User: The target is a bacterial tautomerase: MPIITIRLAKGRSVEQKRDLARAITNTVVEKLDVNPEWVTVLFDEFDRENWATAGELHSDKYGKGFGKIGSQEYPK
The starting antibody Fv: VH: QVQLVQSGAEVKKPGASVKVSCKASGYTFTNYVMQWVRQAPGQGLEWMGEIFPAIGETEYTENFKDRVTMTRDTSTSTVYMELSSLRSEDTAVYYCAREIEDDRFLRYYPVWGQGTLVTVSS VL: DIQMTQSPSSLSASVGDRVTITCGASENVKKFANWYQQKPGKAPKLLIYGASNLEDGVPSRFSGSGSGTDFTLTISSLQPEDFATYYCQNVFSKVDTFGQGTKVEIK
Where do they meet?

Model: Mainly along target residues 60 to 69, with K10, G11 and R48 also involved. Target K64 pairs with VH E50 and VL D96, while target F66 lies against VH V33 and CDR-H2. Numbering is sequential along each chain. All structures and binding outcomes here are computed, not measured.

User: The first trial is VH N31W + E101M. N31 touches target I69, while E101 forms a salt bridge with target R48 and hydrogen-bonds to the F66 backbone. Is the variant predicted to bind more strongly?

Model: No, more weakly, and its pose is unreliable. Methionine cannot replace that salt bridge, and tryptophan adds bulk, so either mutation could be responsible.

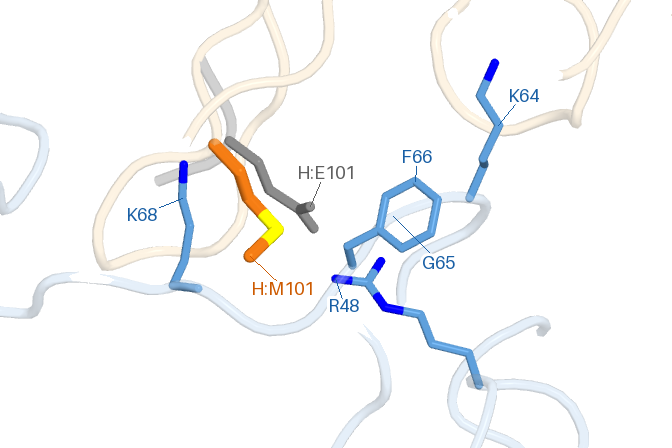
VH E101M overlaid on the starting pose near target R48, K64 and F66, with the old side chain gray, the new one orange and the target blue. Throughout, dashed lines are the polar contacts of just the one model drawn; some don't hold up in repeat predictions, and the text doesn't count them.

User: VH I55 rests against target K10, G11 and F66. How does I55V affect the computed favourability of binding?

Model: It goes down, and no dependable pose emerges. Valine is one carbon shorter and may not span that patch.

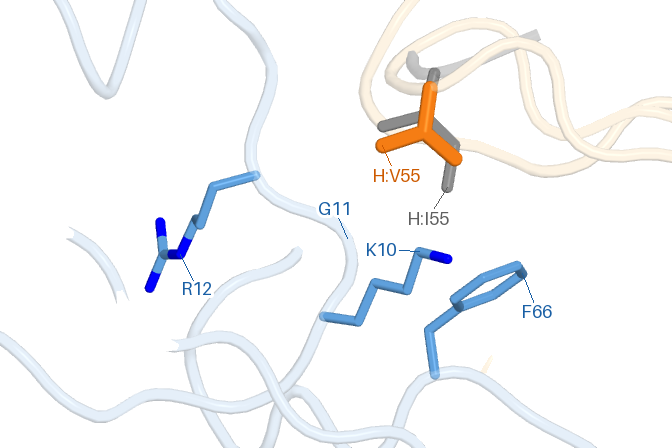
VH I55V with target K10, G11, R12 and F66.

User: VH Y32 hydrogen-bonds to target E73. Does Y32N leave the modelled target held more firmly?

Model: No, about as firmly, so the baseline stays. N32 only grazes E73, but VH R98 gains a salt bridge to it, which may compensate.

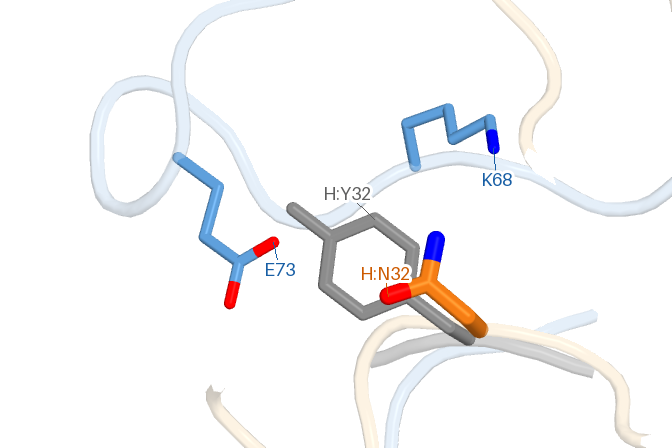
VH Y32N with target K68 and E73.

User: VH D102, in CDR-H3, has no consistent target contact. Estimate whether D102R improves, impairs or maintains binding.

Model: It likely impairs it, with the pose left uncertain. Contacts don't explain this, though a positive charge may sit poorly near target K68.

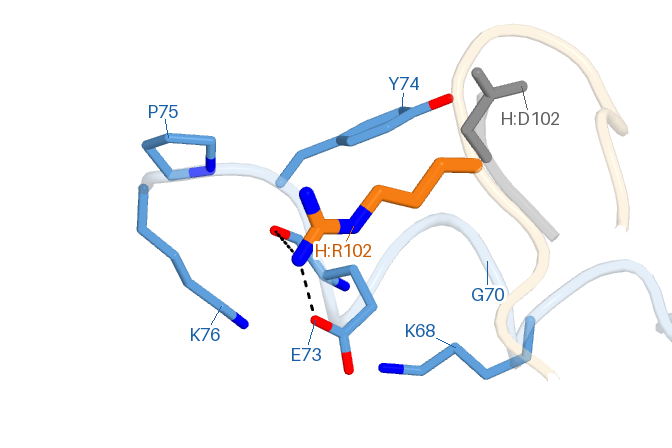
VH D102R with target K68, E73, Y74 and K76.

User: VH F52, in CDR-H2, packs against target G11, F66 and I69. Is predicted binding gained or reduced with F52N?

Model: Gained, and this becomes the baseline. N52 still touches F66 and hydrogen-bonds to the G11 backbone. VH A54 reaches target S13, and VH E101 adds contact with target G65 and a hydrogen bond to the G67 backbone. VH F105 loses target R48, and VL K94 its salt bridge to target E49. The smaller side chain may let neighbouring loops settle closer.

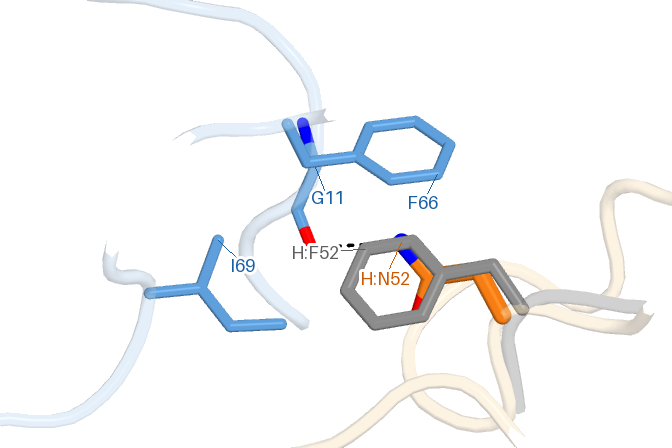
VH F52N with target G11, F66 and I69.

User: VH I100, in CDR-H3, makes no steady target contact. True or false: I100N strengthens predicted binding.

Model: False; it gets much weaker, and the pose is doubtful. No lost contact accounts for that. Isoleucine may support the loop in its present surroundings.

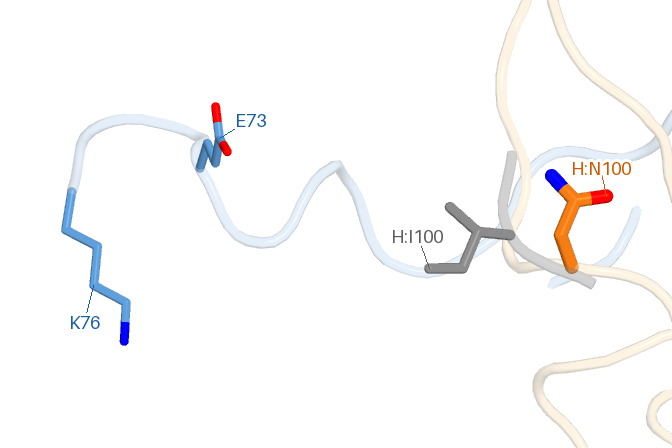
VH I100N with target E73 and K76.

User: VH R98, at the base of CDR-H3, also lacks a lasting contact. Is the R98F variant a stronger binder in the prediction?

Model: No, it binds about as well and isn't kept. F98, VH I100 and VH P110 gather around target Y74, and VH V2 touches target P75. That extra packing brings no clear benefit here.

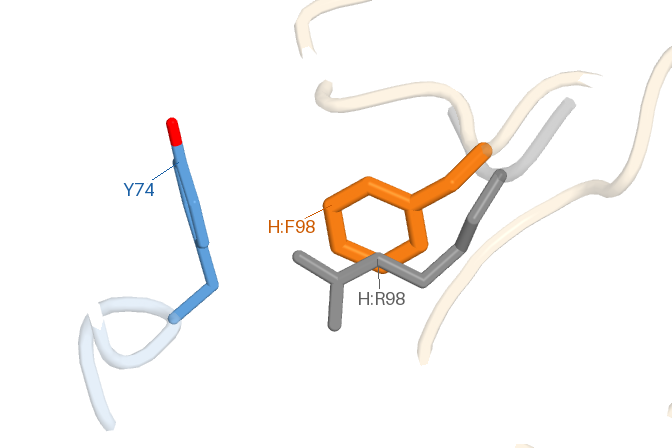
VH R98F with target Y74.

User: VH D103 brushes target K68, and VL S52 has no regular contact. What does VH D103E + VL S52D do to the computed favourability of binding?

Model: It is essentially unaffected, so neither is kept. The longer E103 forms a salt bridge with K68, VH F105 regains target R48, and VL D52 stays out of contact. Water may compete with the new ion pair, limiting its value.

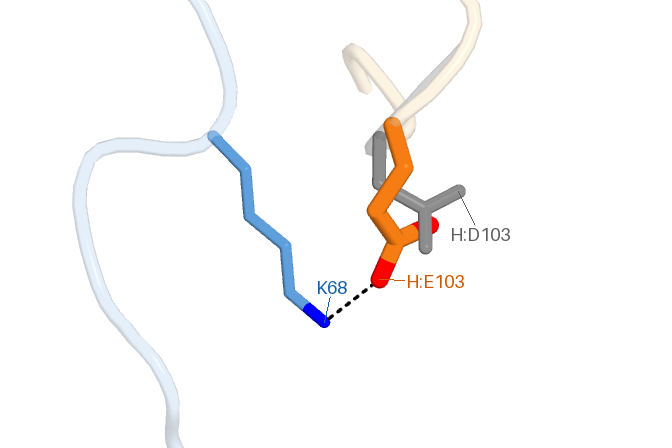
VH D103E with target K68.

User: VH D102 now skims target K68. VH R107 packs against target K64 and hydrogen-bonds to its backbone, despite their like charges. Is the modelled grip firmer with D102L + R107K?

Model: No, far looser, with no trustworthy pose. Lysine may fail to reproduce arginine's hydrogen bonding, and leucine removes a negative charge near K68. Their effects can't be separated.

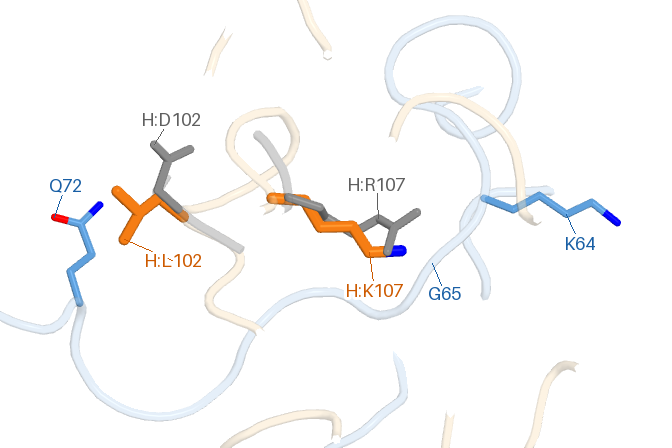
VH D102L + R107K with target K64, G65 and Q72.

User: Neither VH R98 nor VH I100 steadily touches the target in the baseline. What is your estimate for R98F + I100N?

Model: It likely improves binding, and the pair joins N52 in the baseline. F98, N100 and VH Y32 pack against target Y74, while VH V2 and Y27 meet target P75. VH N52 loses its hydrogen bond to target G11, and VH N31 its contact with target G70.

Separately, R98F was neutral and I100N very harmful in the predictions, so the gain needs both. Perhaps asparagine suits this spot only once phenylalanine offers Y74 an aromatic surface.

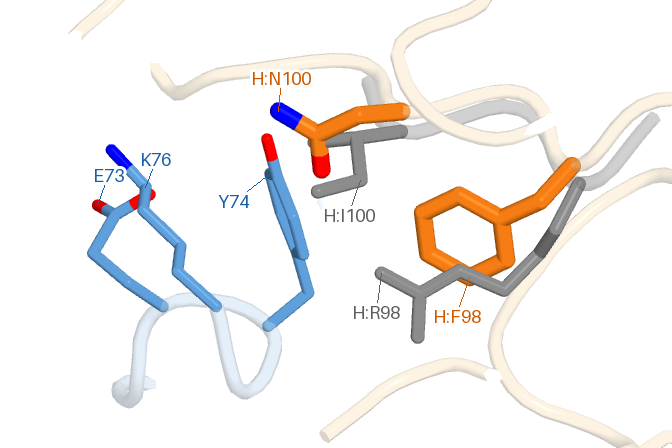
VH R98F + I100N with target E73, Y74 and K76.

User: VH F98 lies against target Y74. Does F98Y bring a predicted gain or reduction?

Model: A large reduction. Y98 instead packs on target P75 and hydrogen-bonds to its backbone. VH Y32 also reaches P75 and VH Y108 meets Y74, while VH N31 loses target I69 and VH I55 loses target F66. The added hydroxyl seems to shift the target's tail at the expense of packing elsewhere.

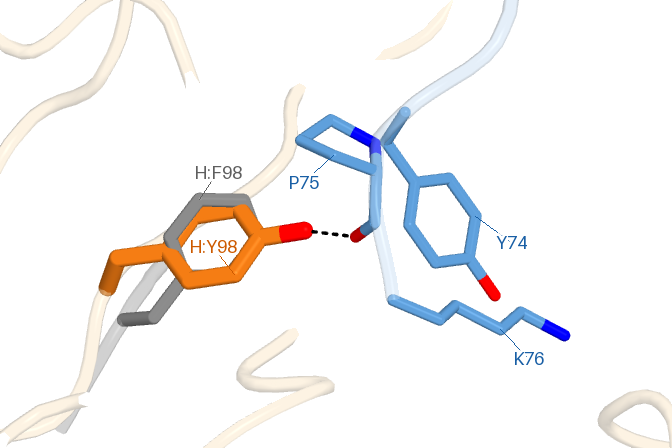
VH F98Y with target Y74, P75 and K76.

User: VH Y108 only lightly touches target Y74. True or false: Y108P is expected to strengthen binding.

Model: False; expected binding falls sharply, and the pose is unresolved. So faint a contact hardly explains it. Proline restricts the backbone and lacks an amide hydrogen, so it may distort CDR-H3.

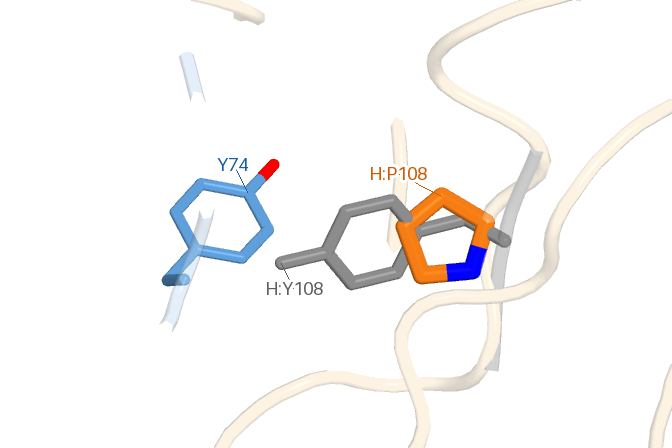
VH Y108P with target Y74.

User: VH I55 covers target K10, G11 and F66, and VL D96 forms a salt bridge with target K64. Is VH I55L + VL D96W a stronger predicted binder?

Model: No, a much weaker one. L55 keeps only G11. W96 packs on target K64 and G65, but K64 loses its salt bridges to both VL 96 and VH E50. VH E50, E57 and E59 pick up contacts with F66, and VH N31 loses target I69. Stripping the lysine of its partners is plausibly costly, though leucine's different branching may contribute.

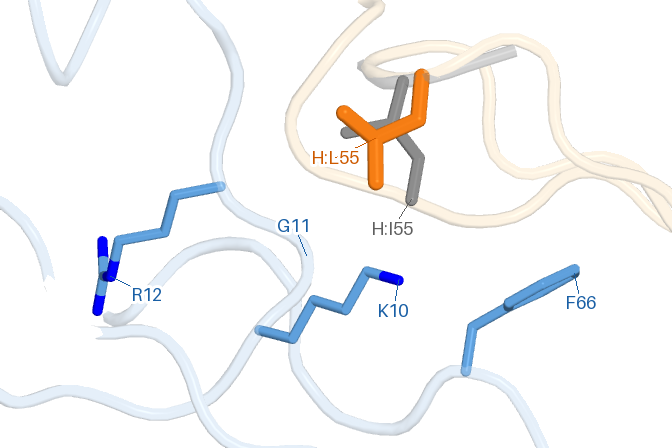
VH I55L with target K10, G11, R12 and F66.

User: VH N52 now touches just target F66. How does computed favourability respond to N52Y?

Model: It goes down. Y52 packs on target G11 and F66 and hydrogen-bonds to the G11 backbone. However, VH V2, E50 and E101 lose packing on target P75, K64 and G65, respectively. VH R107 gains a hydrogen bond to the target Y62 backbone but nears the like-charged target R48. Both aromatics fare worse than asparagine here, suggesting that small size matters more than bonding to G11.

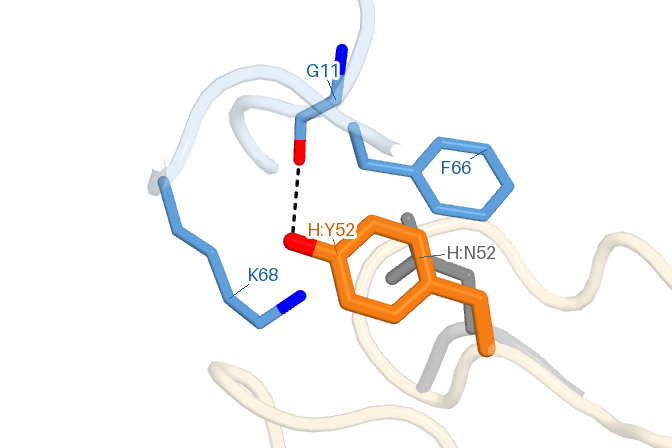
VH N52Y with target G11, F66 and K68.

User: VH G56, in CDR-H2, has no stable target contact. Does G56D leave the modelled target bound more firmly?

Model: Yes, more firmly, and it is kept. D56 makes no steady contact either, so the cause is unclear. It might stabilise the loop or add long-range attraction to target K10 and R12.

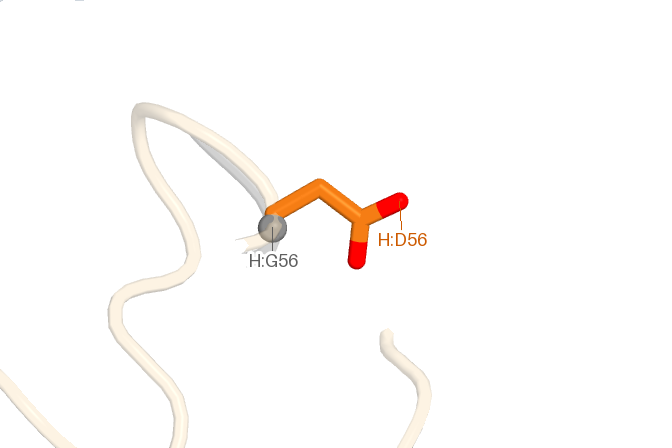
VH G56D, with no target residue close enough to be drawn.

User: Which design comes out best, and what does this target want?

Model: The best carries VH F52N + G56D + R98F + I100N: VH: QVQLVQSGAEVKKPGASVKVSCKASGYTFTNYVMQWVRQAPGQGLEWMGEINPAIDETEYTENFKDRVTMTRDTSTSTVYMELSSLRSEDTAVYYCAFENEDDRFLRYYPVWGQGTLVTVSS VL: DIQMTQSPSSLSASVGDRVTITCGASENVKKFANWYQQKPGKAPKLLIYGASNLEDGVPSRFSGSGSGTDFTLTISSLQPEDFATYYCQNVFSKVDTFGQGTKVEIK

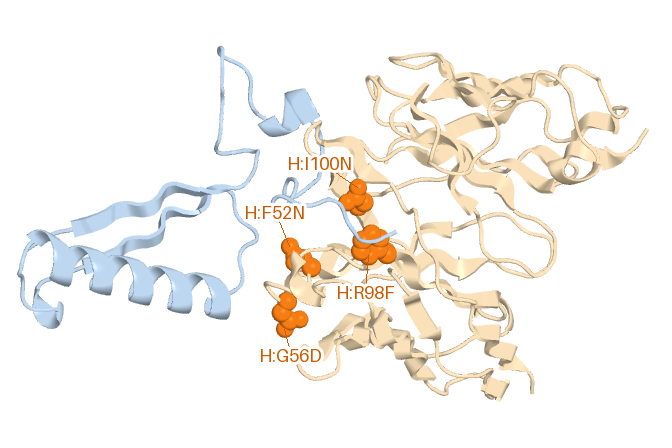
The final complex, with the target pale blue, the binder pale orange and the mutated side chains as orange spheres.

It is predicted to bind far better than the starting design, with a confidently modelled interface.

The predictions favour keeping acidic partners for the target's basic residues: VH E50 and VL D96 for K64, VH E101 for R48, and VH E57 for K10. The target backbone from K64 to G67 takes hydrogen bonds from VH E101 and R107 and VL F92 and K94, while target Y62 lies against VH F105 and VL F32 and F92. Several of these roles rest on the structures alone, without a mutation to isolate them.

Around target G11 and F66, the predictions favour a small asparagine at VH 52 and isoleucine at VH 55, with aspartate beside them at VH 56. At target Y74 they favour VH F98 and N100 together, with VH V2 and Y27 against target P75.

They disfavour aromatics at VH 52, valine at VH 55, tyrosine at VH 98, asparagine at VH 100 without F98, arginine at VH 102 and proline at VH 108. Variants that remove the acids facing target K64 or R48 also fare worse, though each carries a second mutation.